User: The target is a DUF6140 family protein from Bacteroidales, possibly just one domain of it: MALFKVSVIRSYRGPSVVIEPGMSVQVSQFQLIDPVCFNGGQSVQDAFMRIYGIDLKKAGLLNVAYLRSERIG

The starting design is an antibody Fv: VH: QVQLVQSGAEVKKPGASVKVSCKASGYTFTSYLMHWVRQAPGQRPEWMGWINTSNGVAKYSQKFQDRVNLTRDTSASTVFMELINLRFEDTAIYYCIRSRGYAPWGQGTLVTVSS VL: EIVLTQSPLSLPVTLGQPASISCRSSQDLFSEYTGPGLNWFQQRPGQSPRRLIYKASNRDSGVPDRFSGSGSGTDFTLRISRVEAEDIGVYYCMQNEEFPLTFGQGTRLEIK

Predicted complex (target, then binder):
Amino acid sequence: MALFKVSVIRSYRGPSVVIEPGMSVQVSQFQLIDPVCFNGGQSVQDAFMRIYGIDLKKAGLLNVAYLRSERIG
Amino acid sequence: QVQLVQSGAEVKKPGASVKVSCKASGYTFTSYLMHWVRQAPGQRPEWMGWINTSNGVAKYSQKFQDRVNLTRDTSASTVFMELINLRFEDTAIYYCIRSRGYAPWGQGTLVTVSS
Amino acid sequence: EIVLTQSPLSLPVTLGQPASISCRSSQDLFSEYTGPGLNWFQQRPGQSPRRLIYKASNRDSGVPDRFSGSGSGTDFTLRISRVEAEDIGVYYCMQNEEFPLTFGQGTRLEIK
């Protein structure tokens, strides 16, 4: 089981969605690939929705232009 | 012109609560997070948390998580910070700050906790 | 949580002379797209803090060009090329790389 920290690296401001640097989530998975790219980024999407109330997929923000993953465990 | 105008100074007894308001103008209120920071006399500023004004979701510093509550009224472009179970060490100036530039800061609200 | 350590904590300077303030971070402050999440604030006596520098080196609107910021990774510097009387106050570095937002201890700038 690998533990990843997925952090916002680029600000976005829309009428109903705001993300900015300082926001992060932690996700666990067996695969040693970028969680943003694995399984459509579903674990990252679910974590941002749970913690920040942000639907990254709907906003078009679930990608490596806005998010950086870093293995921490 | 972006302005953050806070409610006036408060004097409270230990164990009471305080609710400080911060009215925003000059920008689209729901497009920014609002942060709260306090500064005790002679001390560095200390981050308390933020609120996403568009959806009402807040995130708090672990130190304050059990005692602080952030809310907003979008129709009034106003954020509220409530701190409960006040202690003498909560005496500080409390500031609201718009995200992304961390500027401007509100003018500050002095909360004094005294017996 | 990221700890910021400023030095010096007290900085007496002669008017017209340069001043330099250091801020060291316990972790790298890195963003591929936006620059380091390191900011400098000035707090004049009796006032709320005012942002001077963001992303380590960008001067905020209305800030005189005698103020400059530099640095990367864990080591950052604020410079005042020629100190003026209105520069008296406390200077803080602040990081917004991750929450909780954290500030340095402050550097009190005084005129000799």

How does it sit on the target?

Reply: The prediction finds no reliable placement for it, so it has no contacts to describe. All structures and effects here are computed from models of the interface, not measured. Residues are numbered sequentially along each chain, and each trial is compared with the template, the best design so far.

User: What do VH Lys59Arg in CDR-H2 and VL Tyr33Phe in CDR-L1 do in the first trial?

Reply: They are predicted to weaken binding. One keeps a positive charge and the other keeps an aromatic ring, but with no dependable pose before or after, contacts cannot explain the loss.

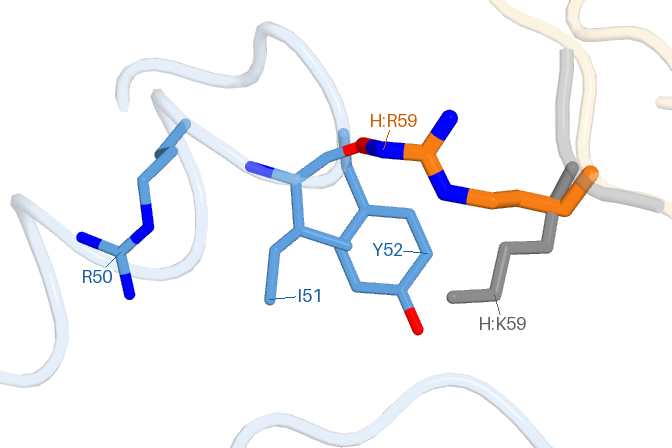
VH Lys59Arg is shown with target Arg50, Ile51 and Tyr52, with the old side chain gray, the new one orange and the target's residues blue. These views use one predicted model apiece and draw its polar contacts as dashes; a bond that most other predictions lack is treated as absent in the text.

User: What about VH His35Asn in CDR-H1 with VL Phe99Ser in CDR-L3?

Reply: This pair is predicted to impair binding. Both mutations trade a ring for a smaller polar group, and the placement stays uncertain.

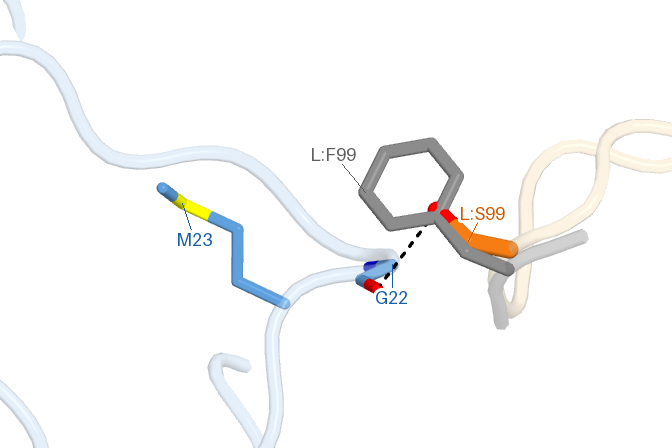
VL Phe99Ser is shown with target Gly22 and Met23.

User: And VH Leu33Phe in CDR-H1 with VH Ser54Asp in CDR-H2?

Reply: Together they are predicted to destabilize the complex. They add bulk and a negative charge, but without a settled pose neither can be tied to a clash or repulsion.

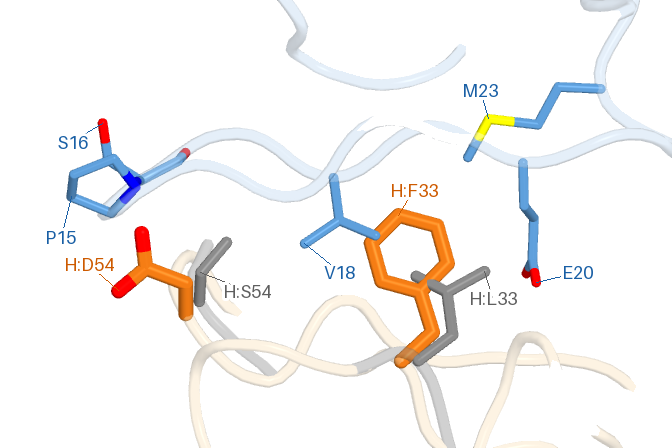
VH Leu33Phe and Ser54Asp are shown with target Pro15, Ser16, Val18, Glu20 and Met23.

User: How does VH Tyr32Phe in CDR-H1 fare alongside VL Phe99Tyr?

Reply: Predicted binding is essentially unchanged. One ring loses a hydroxyl, another gains one, and the Fv still has no clear position. The starting design remains the template.

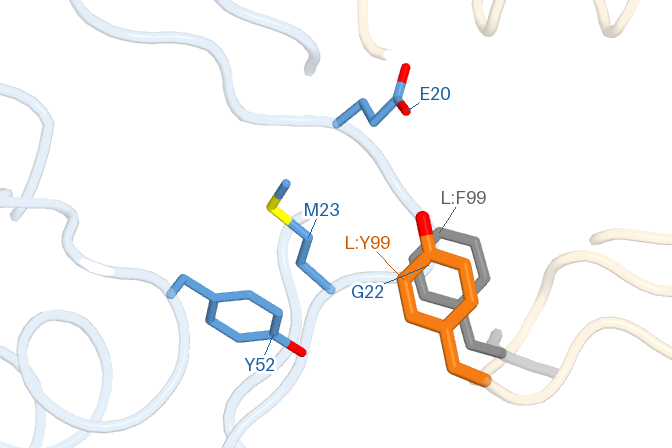
VL Phe99Tyr is shown with target Glu20, Gly22, Met23 and Tyr52.

User: What happens with VL Phe30Gly and VL Tyr33Gln, both in CDR-L1?

Reply: They are predicted to weaken binding. The loop gives up two aromatic rings and may become more flexible with glycine, though no trustworthy pose shows whether that matters.

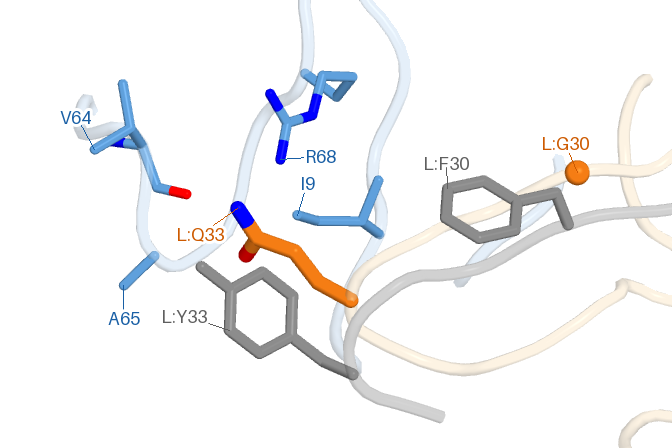
VL Tyr33Gln and Phe30Gly are shown with target Ile9, Val64, Ala65 and Arg68.

User: And VH Thr30Ser in CDR-H1 with VL Phe30Val?

Reply: Trimming these side chains is predicted to impair binding. The placement is still unresolved, leaving the cause open.

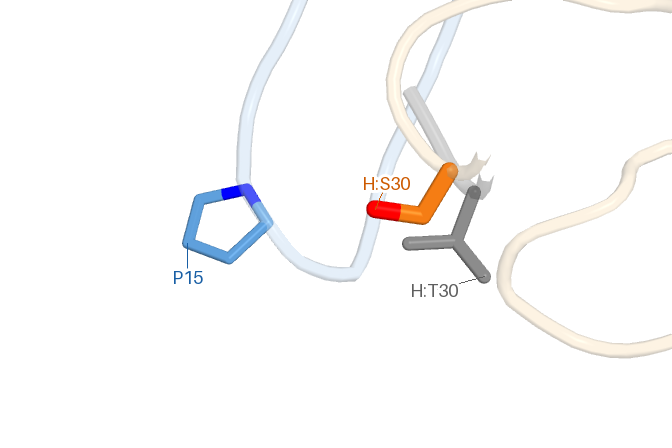
VH Thr30Ser is shown with target Pro15.

User: What about VL Ser31Ala and VL Tyr33Ala in CDR-L1?

Reply: These are predicted to stabilize the complex, and the variant becomes the template. The Fv now has a defined pose, in which VL Ala31 grazes target Ile9 and VL Ala33 grazes target Arg10. Such light contacts hardly account for the gain. Small side chains may instead let CDR-L1 approach this target loop, although the two mutations cannot be judged separately.

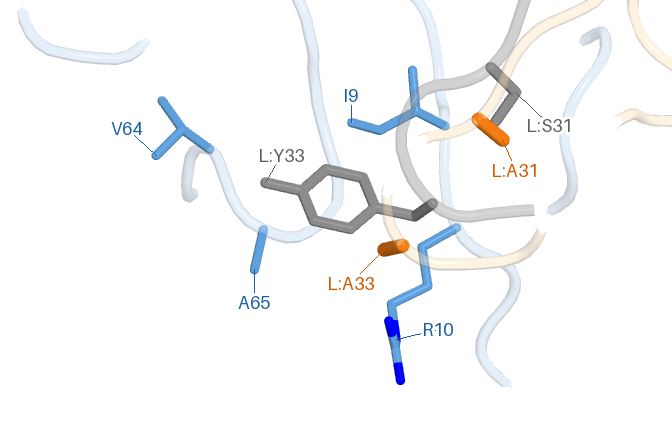
VL Tyr33Ala and Ser31Ala are shown with target Ile9, Arg10, Val64 and Ala65.

User: How does VL Ala33Trp do with VL Asn96Ser in CDR-L3?

Reply: The pair is predicted to weaken binding sharply. In the template, VL Ala33 lies at the edge of target Arg10, and VL Asn96 brushes target Pro21 and Gly22. The variant loses its defined pose, perhaps because tryptophan needs more room than the loop allows.

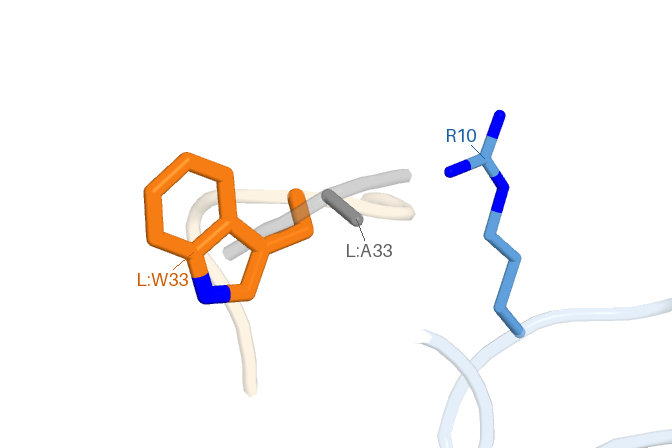
VL Ala33Trp is shown with target Arg10.

User: And VL Ala33Tyr, again with VL Asn96Ser?

Reply: This is also predicted to impair binding severely, and the pose with those light contacts again dissolves. That fits the idea that a large ring at VL position 33 gets in the way. Both trials include VL Asn96Ser, however, so it could be responsible instead. The alanine template stays.

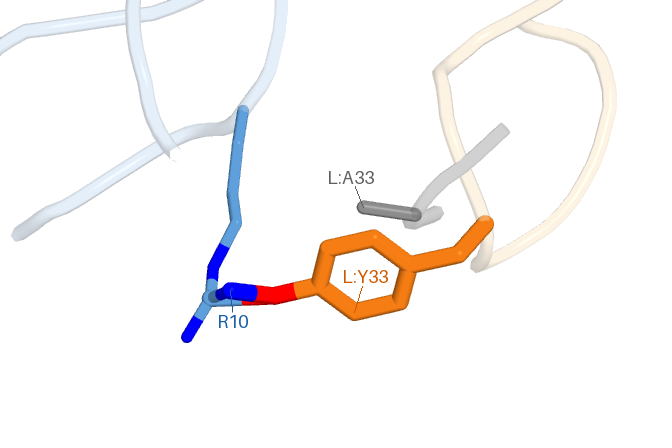
VL Ala33Tyr is shown with target Arg10.

User: What do VH Ser31Gln in CDR-H1 and VH Ser99Arg in CDR-H3 do?

Reply: They are predicted to destabilize the complex greatly. In the template, VH Ser31 hydrogen-bonds to the backbone of target Gly14, and VH Ser99 to target Arg13 and Glu20. With the longer side chains, no reliable placement remains. Arginine might pair with target Glu20, but it would also bring bulk and positive charge close to target Arg13.

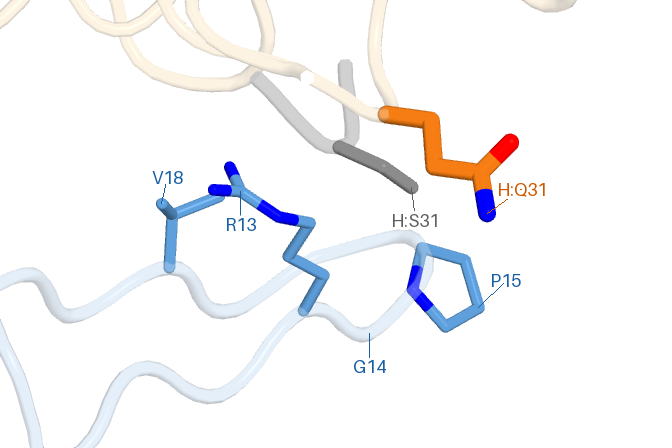
VH Ser31Gln, laid onto the template's pose, is shown with target Arg13, Gly14, Pro15 and Val18.

User: What if VH Ser99Arg comes with VL Glu98Asp in CDR-L3?

Reply: Binding is again predicted to weaken greatly, and the pose is lost. Besides the hydrogen bonds of VH Ser99, the template has a salt bridge from VL Glu98 to target Lys5, which the shorter aspartate may struggle to reach. VH Arg99 is the common suspect in these two trials, though it is never tested alone.

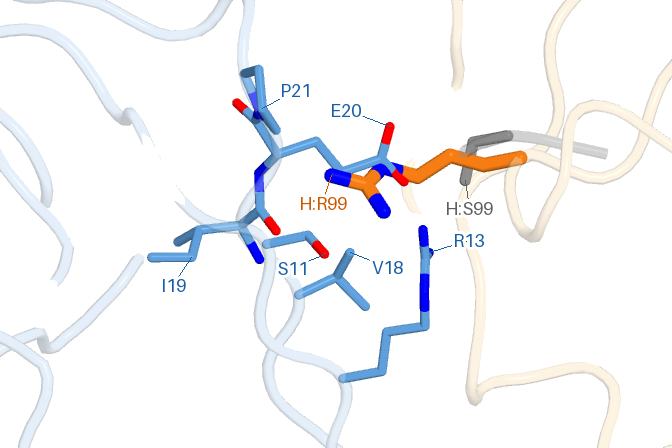
VH Ser99Arg, laid onto the template's pose, is shown with target Ser11, Arg13, Val18, Glu20 and Pro21.

User: What about VH Ser31Trp with VH Arg100Pro in CDR-H3?

Reply: These are predicted to strengthen binding substantially, giving a new template. VH Arg100 lies against target Arg13, placing like charges together. Proline removes that charge and nestles against target Ser11 and Val18. VH Trp31 exchanges serine's hydrogen bond for contact with target Gly14 and Pro15.

Nearby, VH Tyr32 gains a hydrogen bond to target Arg13, and VH His35 and Tyr102 gain bonds to target Glu20. VH Thr30, Leu33 and Ser54 lose their contacts with target Pro15, Met23 and Ser16, respectively. Relief of charge repulsion is a plausible source of the gain, but this trial does not isolate it.

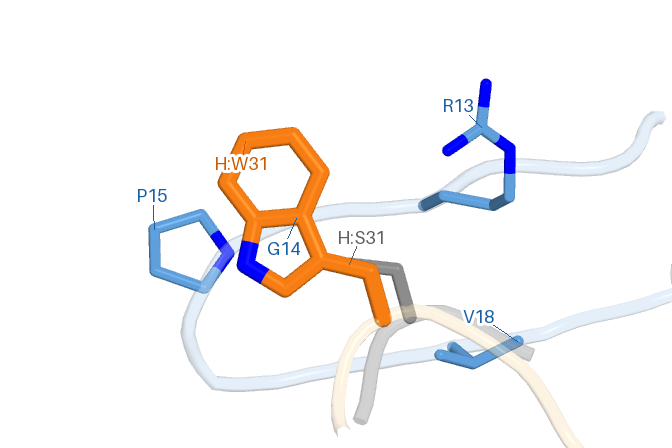
VH Ser31Trp is shown with target Arg13, Gly14, Pro15 and Val18.

User: How do VH Tyr102Phe in CDR-H3 and VL Ala31Met fare?

Reply: They are predicted to impair binding, so the template is kept. Without its hydroxyl, VH Phe102 cannot hydrogen-bond to target Glu20 and only skims it. VL Met31 makes fuller contact with target Ile9 than alanine does, but that apparently fails to make up for leaving the carboxylate short of a partner.

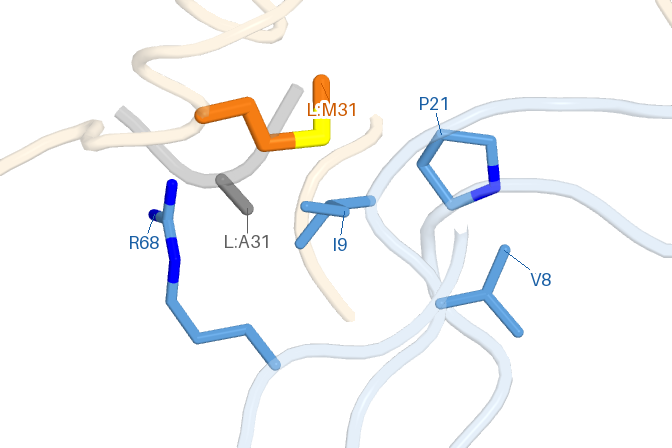
VL Ala31Met is shown with target Val8, Ile9, Pro21 and Arg68.

User: And VH Trp31Ser together with VL Phe99Asn?

Reply: The combination is predicted to improve binding and becomes the template. VH position 31 returns to serine, which replaces tryptophan's packing with hydrogen bonds to the backbone of target Gly14 and Pro15. VL Phe99 rests on target Gly22 and Met23, whereas asparagine stays against Gly22 and hydrogen-bonds to its backbone.

VH Thr30 and Ser54 now bond to the backbone of target Pro15 and Ser16, and VH Leu33 meets target Met23 again. Exposed backbone seems to suit compact polar side chains here. Since tryptophan proves dispensable, the earlier gain probably owes more to VH Pro100.

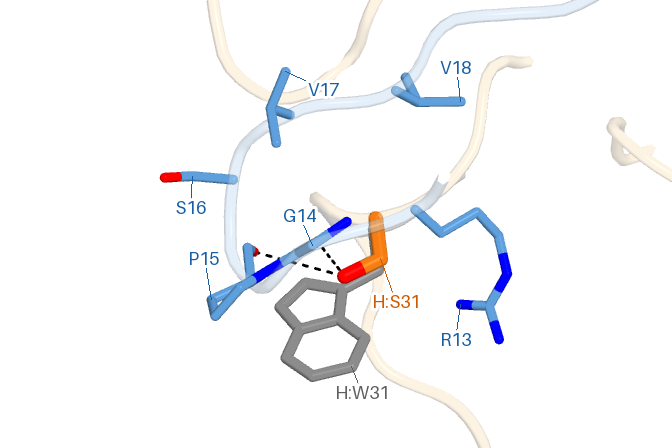
VH Trp31Ser is shown with target Arg13, Gly14, Pro15, Ser16 and Val18.

User: What happens with VH Leu33Phe and VL Ala31Ser?

Reply: They are predicted to destabilize the complex markedly. VH Leu33 fits against target Val18, Glu20 and Met23. Phenylalanine reaches target Ile19 as well, but VH Ser31 loses its bond to the target Pro15 backbone, suggesting that the ring displaces CDR-H1. Meanwhile, the backbone hydrogen bond from VL Ala31 to target Arg68 disappears, with serine only grazing target Ile9 and Arg68. Either mutation could drive the loss, and neither is kept.

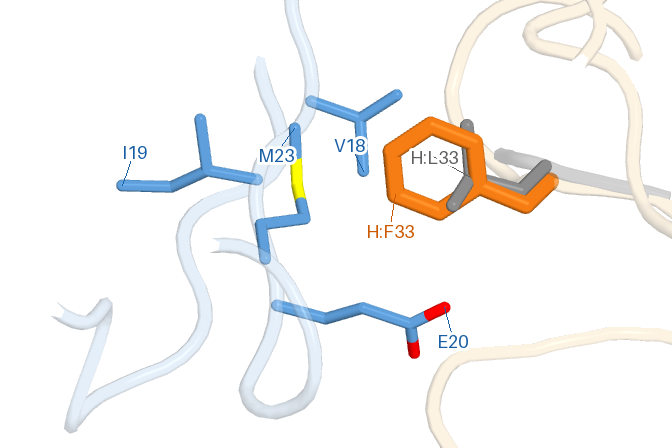
VH Leu33Phe is shown with target Val18, Ile19, Glu20 and Met23.

User: What about VH Tyr32Phe with VH Asn55Arg in CDR-H2?

Reply: This pair is predicted to weaken binding considerably. VH Phe32 still lies against target Arg13 but lacks tyrosine's hydrogen bond to it. VH Asn55 bonds to the backbone of target Tyr52 and Gly53 at the end of a helix, while arginine keeps only the Gly53 bond.

CDR-L1 also rearranges. VL Phe30 and Thr34 gain contact with target Arg68 and Arg10, and VL Glu32 leaves target Pro21 for a salt bridge with Arg68. VL Ala33 loses its backbone pairing with target Ile9. The new contacts apparently cannot offset the lost hydrogen bonds, and the template stands.

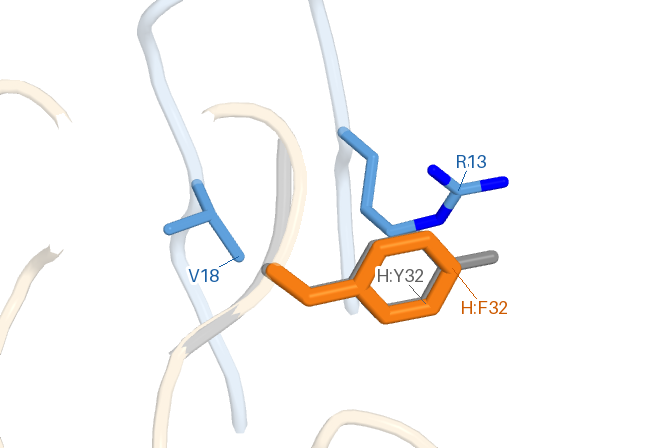
VH Tyr32Phe is shown with target Arg13 and Val18.

User: Which design is best overall?

Reply: It is the one carrying VH Arg100Pro and VL Ser31Ala, Tyr33Ala and Phe99Asn. It has a confidently modelled interface and is predicted to bind far better than the start.

Its sequence is: VH: QVQLVQSGAEVKKPGASVKVSCKASGYTFTSYLMHWVRQAPGQRPEWMGWINTSNGVAKYSQKFQDRVNLTRDTSASTVFMELINLRFEDTAIYYCIRSPGYAPWGQGTLVTVSS VL: EIVLTQSPLSLPVTLGQPASISCRSSQDLFAEATGPGLNWFQQRPGQSPRRLIYKASNRDSGVPDRFSGSGSGTDFTLRISRVEAEDIGVYYCMQNEENPLTFGQGTRLEIK

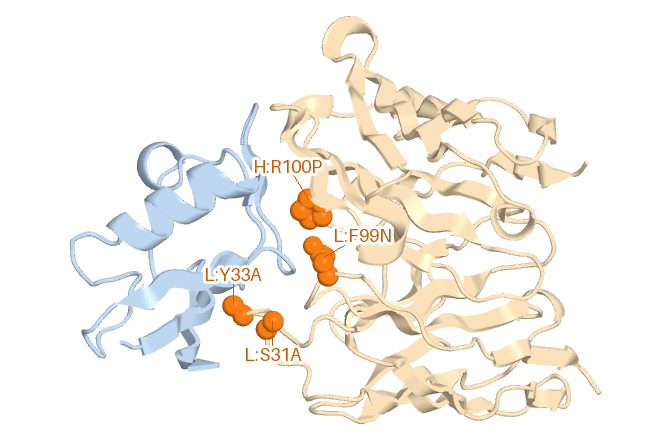
The whole final complex is shown with the target pale blue, the binder pale orange and the side chains that differ from the start as orange spheres.

User: What does this target want from a binder?

Reply: The predictions favor hydrogen bonds to its charged residues and exposed backbone, though paired mutations leave individual contributions uncertain. Target Glu20 takes donors from VH His35, Ser99 and Tyr102. Target Arg13 suits uncharged neighbors, namely VH Tyr32 with its hydroxyl and VH Pro100. VH Leu33 supplies moderate hydrophobic bulk against target Val18 and Met23.

Compact polar residues suit the backbone: VH Thr30, Ser31 and Ser54 along target Gly14 to Ser16, VH Asn55 at target Tyr52 and Gly53, and VL Asn99 at target Gly22. Alanines at VL positions 31 and 33 accompany close backbone contacts with target Arg68 and Ile9. VH Trp50, Val57 and Lys59 cover target Tyr52, and VL Glu98 pairs with target Lys5.

The predictions argue against arginine near target Arg13, large rings at position 33 of either chain, and removing the hydroxyls of VH Tyr32 or Tyr102. On this surface, extra packing does not appear to repay a lost hydrogen bond.